# Designing a minibinder for a Fusobacterium HEPN domain protein

The target is the pEK499-p136 HEPN domain-containing protein from Fusobacterium, and the sequence used may represent just one domain of it. Its site is mostly helical, with a mixture of aromatic, aliphatic, polar and charged side chains.

Target sequence: MEYPITKVEQEFFKRTFKLAERYKEFDYDVTFLINCLYGIIIVAQSNFYSSLAFKFGKNIEGVNYKKNGEEVELRNVKLRHLLTIFRNSLAHFGDMREGENYGRDNIKFESTPLNEIGKIKFKNKSGKAEIEFNSSKSLFLFIEELEKLFKDKRIIY

Starting minibinder, 67 residues long: MTKKELYKEDAEHYAGNLVLLEIQIDEIEKKIKKAKGKKKKELEDDLEETKQIYKNVLSMYKFYASQ

Here is the predicted structure of the unmutated complex.
Amino acid sequence: MEYPITKVEQEFFKRTFKLAERYKEFDYDVTFLINCLYGIIIVAQSNFYSSLAFKFGKNIEGVNYKKNGEEVELRNVKLRHLLTIFRNSLAHFGDMREGENYGRDNIKFESTPLNEIGKIKFKNKSGKAEIEFNSSKSLFLFIEELEKLFKDKRIIY
Amino acid sequence: MTKKELYKEDAEHYAGNLVLLEIQIDEIEKKIKKAKGKKKKELEDDLEETKQIYKNVLSMYKFYASQ
Repeated sequence: MEYPITKVEQEFFKRTFKLAERYKEFDYDVTFLINCLYGIIIVAQSNFYSSLAFKFGKNIEGVNYKKNGEEVELRNVKLRHLLTIFRNSLAHFGDMREGENYGRDNIKFESTPLNEIGKIKFKNKSGKAEIEFNSSKSLFLFIEELEKLFKDKRIIY
Repeated sequence: MTKKELYKEDAEHYAGNLVLLEIQIDEIEKKIKKAKGKKKKELEDDLEETKQIYKNVLSMYKFYASQ
């Protein structure tokens, strides 16, 4: 088999996507789904990114993409751009005490009146491209579609 | 499953992420030694970003492992 990733990476993807299906079991469902995104991003190295030039190909309810302040249909966004946003956001998530001031601005949460995380926003390094998820469900639906896309493009089995 | 069992499973996934990141960091460092100019700068940026991801994943691992 000639896949763009190793057998170990194949099994790691399969485990990650299977775990994501269980997100409702976790008290911190958003954080758990971000853990699943870490797994996906870790496998998508710089050498791997060049093979991901194809478009995402589907709009998802509750998932909004913006570039330079303007809404762009998610279906038309190249997958490598989406993965770059996640990689930038996850690399600079939280308190970054050294280097550039990216961490706090790259992932933003908006609370509901019940103090639950309602919206989740990810930004690239420049802040000019962003993807927003209305809920943990919309984030899960994005991950689920990502699995279908990876299978369709023969990245995973 | 209990909350404790779910947090352990989450922590184990983060631990797997850490192993993969260590392998990736080593591979990038090897490529940097052979690279020059613009390509070397791109690899150095990738390395820094990968190390930041490692730091964040380690933090998440510690949180879930302590539950």

All structures and outcomes here come from comparing computer predictions, and none is measured. Each trial mutates the baseline, the best binder design so far, and its mutations carry forward only if they improve on it.

1. What happens when Tyr64Phe removes a hydroxyl from the binder's second helix? The starting design cannot be placed reliably on the target, so the partners of Tyr64 are unknown. The mutant is predicted to bind better and becomes the baseline. Phe64 rests against target Tyr28 and Thr31, which suggests that a wholly nonpolar ring suits this patch.

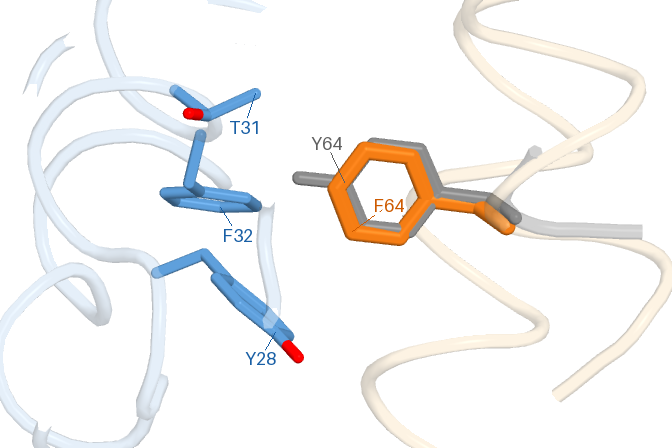
Tyr64Phe, with the old side chain in gray, the new one in orange, and target Tyr28, Thr31 and Phe32 in blue. Dashes in these pictures mark polar contacts in a single prediction; a bond that most other predictions lack is treated as absent in the text.

2. Does Lys31Thr matter, given that this first-helix lysine has no consistent contact with the target? The calculation disfavors it, and Lys31 stays. The variant has no dependable placement, so contacts cannot explain the result. Threonine branches at its beta carbon and may make the helix less stable.

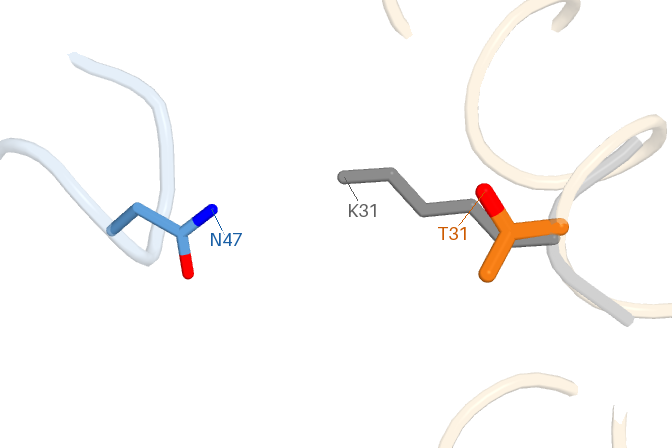
Lys31Thr, overlaid on the baseline's pose, with target Asn47.

3. How does Gln24Ile fare in the first helix, where the glutamine touches target Ile42 and hydrogen bonds to its backbone? The variant is expected to be a weaker binder and is dropped. Its position on the target becomes uncertain. An isoleucine side chain cannot hydrogen bond, so it probably gives up a link that helps locate the helix.

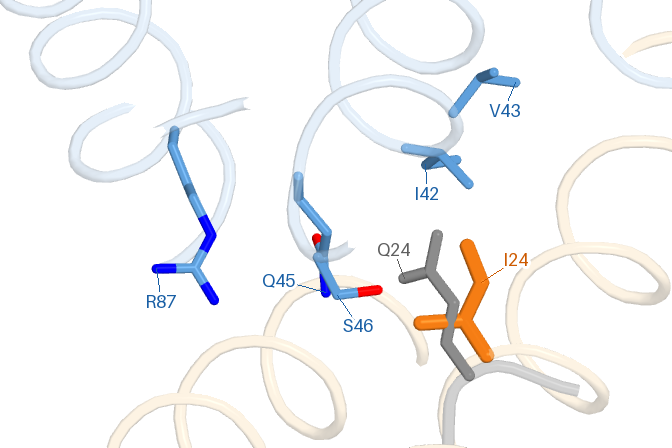
Gln24Ile with target Ile42, Val43, Gln45, Ser46 and Arg87.

4. What do Asp10Asn and Asn17Leu do together in the first helix? Both original residues hydrogen bond to target Asn35, while Asp10 also touches target Phe26 and Phe32, and Asn17 touches target Ile42. The pair is favored by the calculation and joins the baseline. Asn10 hydrogen bonds to target Tyr23 and Asn35, and Leu17 nestles among target Phe12, Tyr38, Gly39 and Ile42. Nearby, binder Leu6 and Tyr7 shift onto target Phe32. Removing a charge beside aromatic rings and filling a hydrophobic patch could both help, but their contributions cannot be separated.

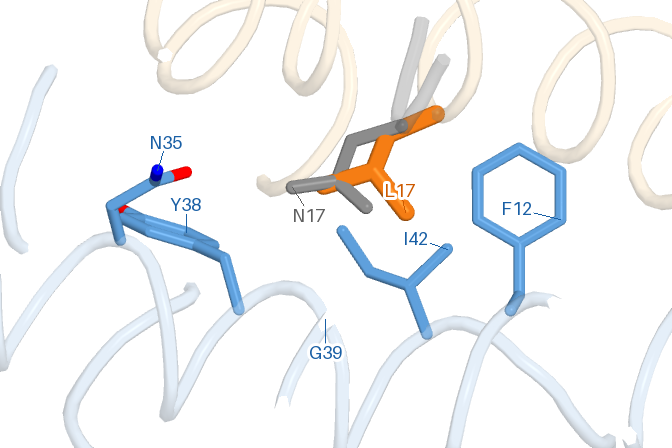
Asn17Leu with target Phe12, Asn35, Tyr38, Gly39 and Ile42.

5. What follows from Leu6Lys, at a first-helix position lying against target Tyr23, Phe26 and Phe32? The design is predicted to bind far worse, so Leu6 remains. No reliable binding arrangement emerges. The likely problem is that lysine brings a charge that needs water into an aromatic cluster that leucine covers well.

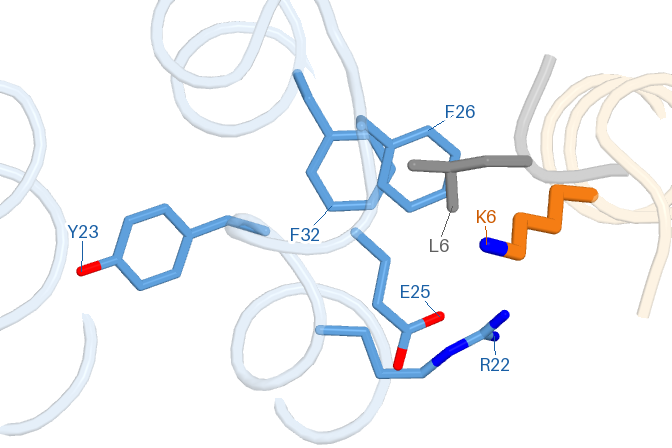
Leu6Lys with target Arg22, Tyr23, Glu25, Phe26 and Phe32.

6. What if Leu21Phe adds a ring to the first helix while Phe64Val takes one from the second? Leu21 touches target Ile42, and Phe64 now lies on target Thr31 and Phe32. The combination is disfavored by the calculation, and neither mutation is kept. Phe21 still meets only target Ile42, Val64 makes no lasting contact, and binder Tyr14 loses its hydrogen bond to target Asn35. Valine may be too short to reach the surface, although the change at position 21 could share the blame.

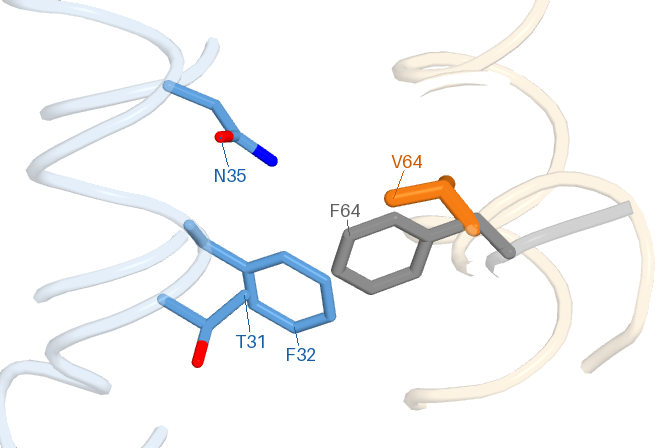
Phe64Val with target Thr31, Phe32 and Asn35.

7. How does the second helix respond to Thr50Lys, which replaces a hydrogen bond partner of target Arg87? Binding is predicted to be worse, and Thr50 stays. Lys50 hydrogen bonds to the backbone of target Ile42, while binder Gln24 loses its own bond there. The new positive charge also sits near target Arg87, which loses contact with binder Ile53. Repulsion and disturbed neighbors plausibly outweigh the new bond.

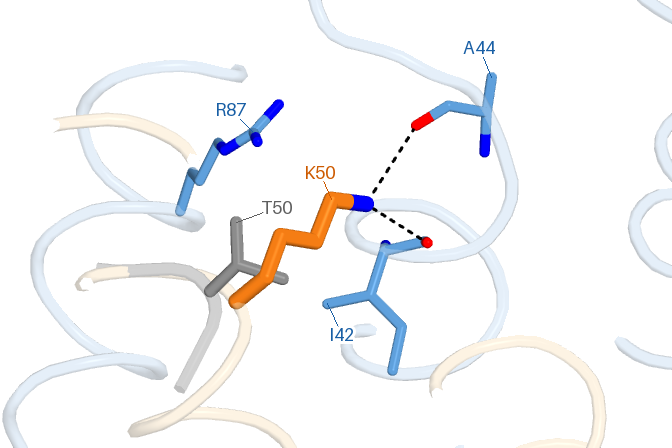
Thr50Lys with target Ile42, Ala44 and Arg87.

8. What is the effect of Tyr14Ser, which shrinks a first-helix residue that leans on target Asn35 and hydrogen bonds to it? This design is expected to be a stronger binder and becomes the baseline. Ser14 keeps a hydrogen bond to the same partner. Elsewhere, binder Lys3 gains a salt bridge to target Asp29, and binder Leu20 and Met60 reach target Ile42 and Asn35, respectively. The smaller side chain may let both helices settle more closely.

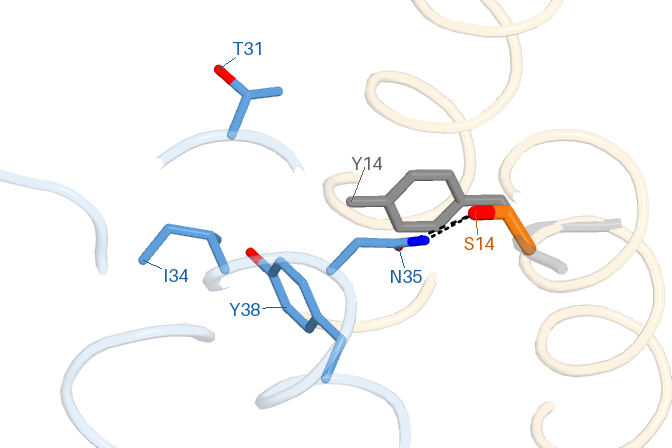
Tyr14Ser with target Thr31, Ile34, Asn35 and Tyr38.

9. Does Met60Phe change anything in the second helix, where methionine contacts target Asn35 and Tyr38? Predicted binding is about the same, so Met60 is retained. The ring keeps those partners and adds target Thr31 and Ile34, while the salt bridge from binder Lys3 disappears. Touching more residues evidently need not improve a design.

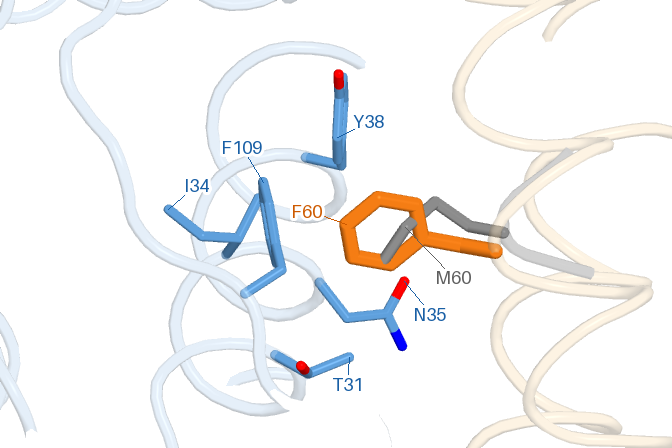
Met60Phe with target Thr31, Ile34, Asn35, Tyr38 and Phe109.

10. What comes of pairing Glu48Arg with Glu49Asp in the second helix? Glu48 has no regular partner, whereas Glu49 forms a salt bridge with target Arg87, hydrogen bonds to target Asn88 and touches target Ala91. The calculation shows no real preference, and the baseline stands. Arg48 also stays out of contact. Asp49 still touches target Ala91 but now hydrogen bonds to target His92 and pairs with target Lys125, so one set of polar interactions may simply replace another.

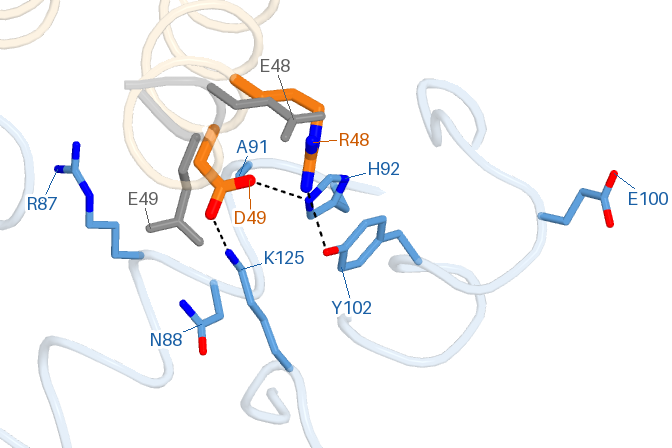
Glu48Arg and Glu49Asp with target Arg87, Asn88, Ala91, His92 and Lys125.

11. How does His13Glu turn out, when the first-helix histidine lies against target Arg15, Thr16 and Leu19 and hydrogen bonds to the threonine? It is predicted to bind better and is carried forward. Glu13 preserves the hydrogen bond and adds a salt bridge to target Arg15, while the backbone of binder Asn10 gains a bond to target Asn35. Complementing the arginine's positive charge is the likeliest source of the gain.

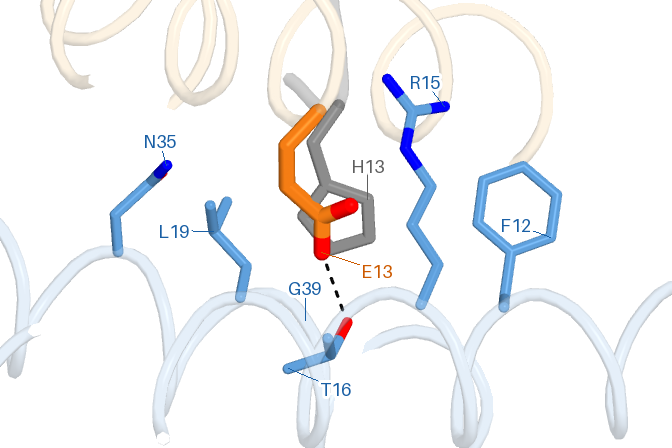
His13Glu with target Phe12, Arg15, Thr16 and Leu19.

12. What about Leu20Met, at a first-helix position touching target Phe12 and Val43? The variant is expected to bind about equally well, and Leu20 stays. Met20 holds both contacts and also touches target Ile42. This hydrophobic patch seems to accept either a branched or a flexible nonpolar chain of similar size.

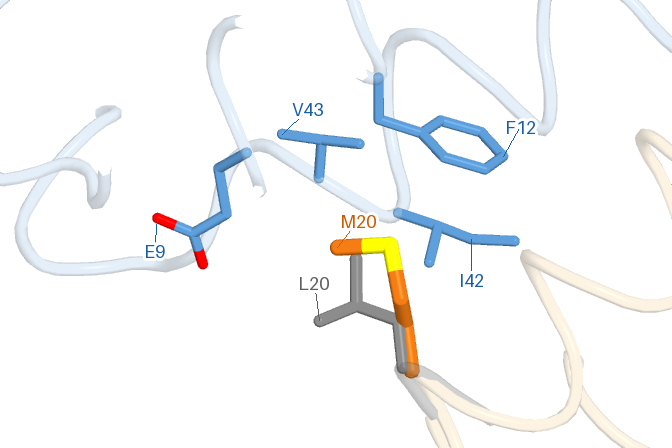
Leu20Met with target Glu9, Phe12, Ile42 and Val43.

13. Where does Glu13Thr lead, given the glutamate's salt bridge to target Arg15 and hydrogen bond to target Thr16? The calculation disfavors it, leaving Glu13 in place. Thr13 touches only target Phe12, and binder Gln24 loses contact with target Gln45. Threonine is neutral and appears too short to reproduce the glutamate's polar links.

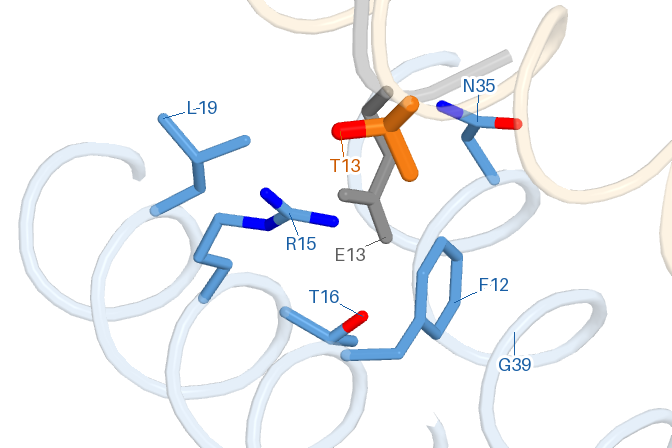
Glu13Thr with target Phe12, Arg15, Thr16 and Leu19.

14. What does Met60Tyr do, now that the methionine spans target Thr31, Ile34, Asn35 and Tyr38? Predicted binding is essentially unchanged, so the baseline keeps Met60. Tyr60 covers the same residues and extends to target Phe93. Together with trial 9, this suggests that the position has room for a ring but that methionine already supplies the useful packing.

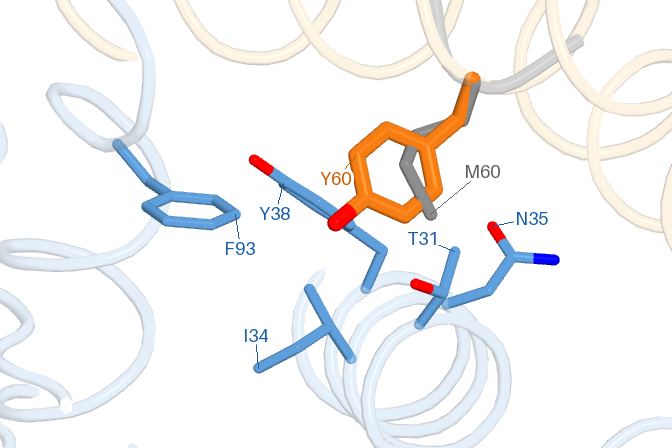
Met60Tyr with target Thr31, Ile34, Asn35, Tyr38 and Phe93.

15. What happens with Ile53Glu, where the second-helix isoleucine sits among target Tyr38, Ile42, Arg87 and Ala91? The mutant is expected to be a much weaker binder and is discarded. It can no longer be placed on the target with confidence. Despite the nearby arginine, this pocket is largely nonpolar, and burying a carboxylate probably costs more than a salt bridge could repay.

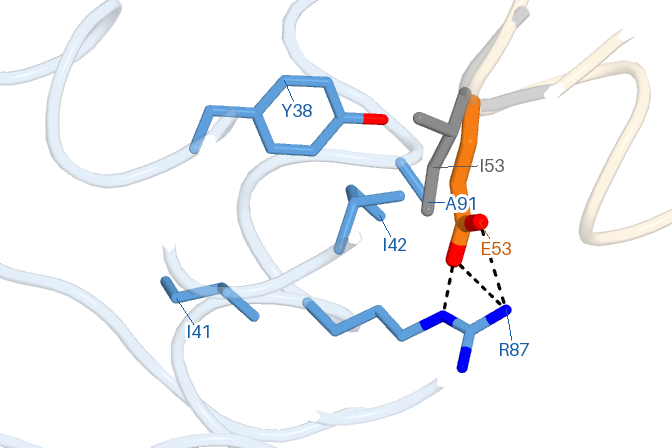
Ile53Glu with target Tyr38, Ile41, Ile42, Arg87 and Ala91.

16. How does Glu13Ala compare, exchanging the partner of target Arg15 and Thr16 for a small, helix-friendly residue? It is predicted to bind worse and is not adopted. Ala13 only grazes target Arg15, Leu19 and Asn35, and binder Gln24 again parts from target Gln45. As with threonine, the missing salt bridge and hydrogen bond offer the simplest explanation.

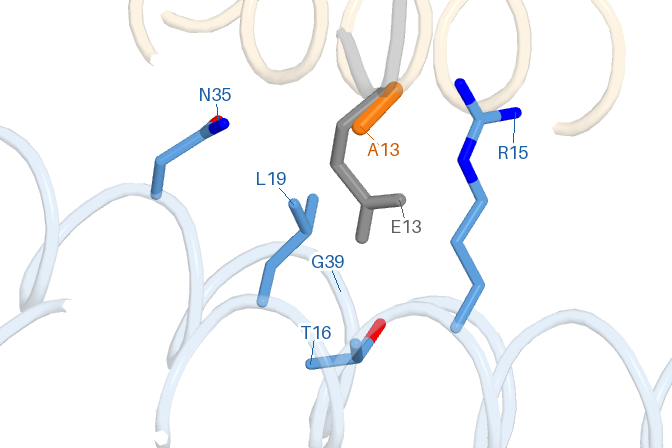
Glu13Ala with target Arg15, Thr16, Leu19, Asn35 and Gly39.

17. What results when Glu13His accompanies Ile53Tyr? Glu13 engages target Arg15 and Thr16, while Ile53 contacts target Tyr38, Ile42, Arg87 and Ala91. The pair is disfavored by the calculation, and the baseline holds. His13 resumes its earlier contacts, with no salt bridge. Tyr53 keeps the isoleucine's partners, adds target Ile41 and Leu90, and hydrogen bonds to the backbone of target Arg87. Undoing trial 11 could account for the decline, so the tyrosine's own effect remains unclear.

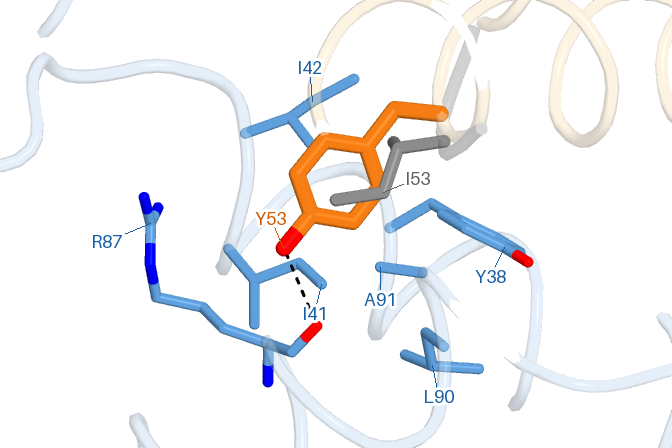
Ile53Tyr with target Tyr38, Ile41, Ile42, Arg87, Leu90 and Ala91.

18. Does it matter when Leu6Ile moves a branch point in the side chain that now contacts target Leu19, Tyr23, Phe26 and Phe32? The variant is predicted to bind far worse, and Leu6 is kept. Ile6 touches only target Arg22 and Phe26. Neighboring contacts rearrange, and binder Asn10 loses its hydrogen bond to target Tyr23. Since both lysine and isoleucine fare poorly here, the cluster appears to need leucine's shape as well as its hydrophobicity.

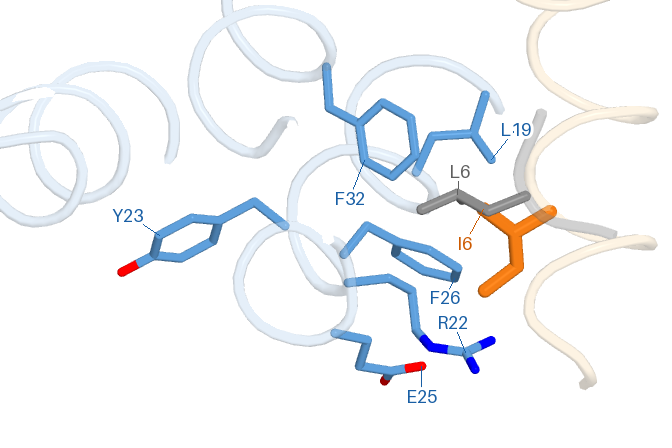
Leu6Ile with target Leu19, Arg22, Tyr23, Phe26 and Phe32.

19. What does Phe64Asn bring to the second helix, where the ring lies across target Thr31, Phe32 and Asn35? The design is expected to be a weaker binder, so Phe64 remains. Asn64 merely brushes target Asn35, and binder Asn10 loses its links to target Phe32 and Asn35. A large nonpolar ring probably both covers this patch and steadies the adjacent hydrogen bonds, which also fits the tyrosine and valine results.

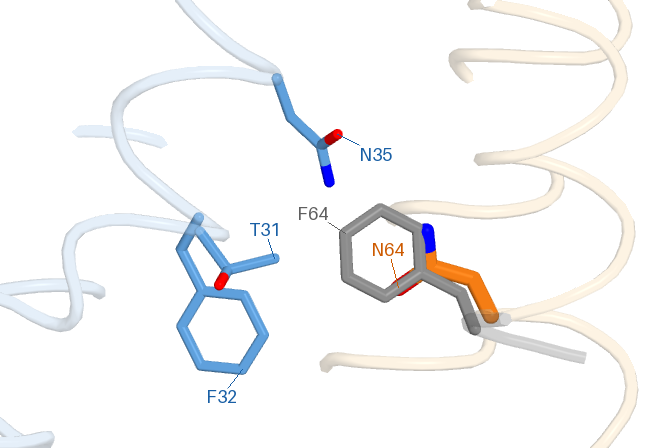
Phe64Asn with target Thr31, Phe32 and Asn35.

The best design overall is the baseline reached in trial 11, carrying Asp10Asn, His13Glu, Tyr14Ser, Asn17Leu and Tyr64Phe. It is predicted to bind far better than the starting design, and its interface is modelled with confidence.

Final sequence: MTKKELYKENAEESAGLLVLLEIQIDEIEKKIKKAKGKKKKELEDDLEETKQIYKNVLSMYKFFASQ

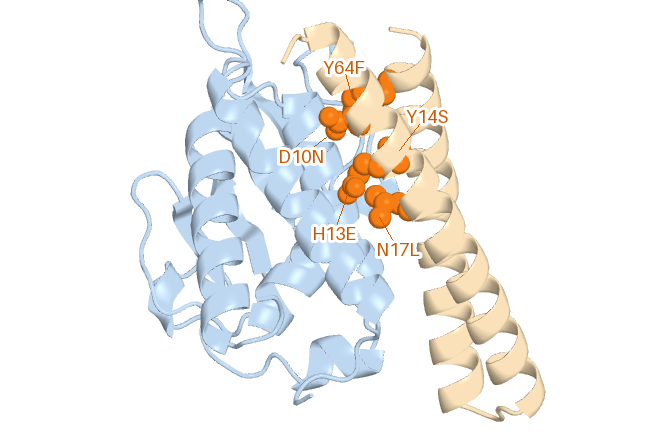
The whole final complex, with the target in pale blue, the binder in pale orange, and side chains that differ from the start as orange spheres.

For this target, the predictions favor well-fitted nonpolar side chains on both binder helices. Leu6 fills the cluster around target Tyr23 and Phe32, Leu17 and Ile53 cover target Tyr38 and Ile42, and Phe64 lies on target Thr31 and Phe32. There is more freedom at binder position 20, which accepts leucine or methionine, and at position 60, which accepts methionine, phenylalanine or tyrosine.

Around that core, they favor glutamate at binder position 13 facing target Arg15, a small serine at 14 facing target Asn35, and glutamine at 24 reaching the backbone of target Ile42. A neutral Asn10 belongs to this network too, though it is tested only alongside Leu17. The predictions argue against charges in the nonpolar pockets at binder positions 6 and 53, lysine at 50 beside target Arg87, beta-branched replacements at 6 and 31, and a small or polar side chain at 64.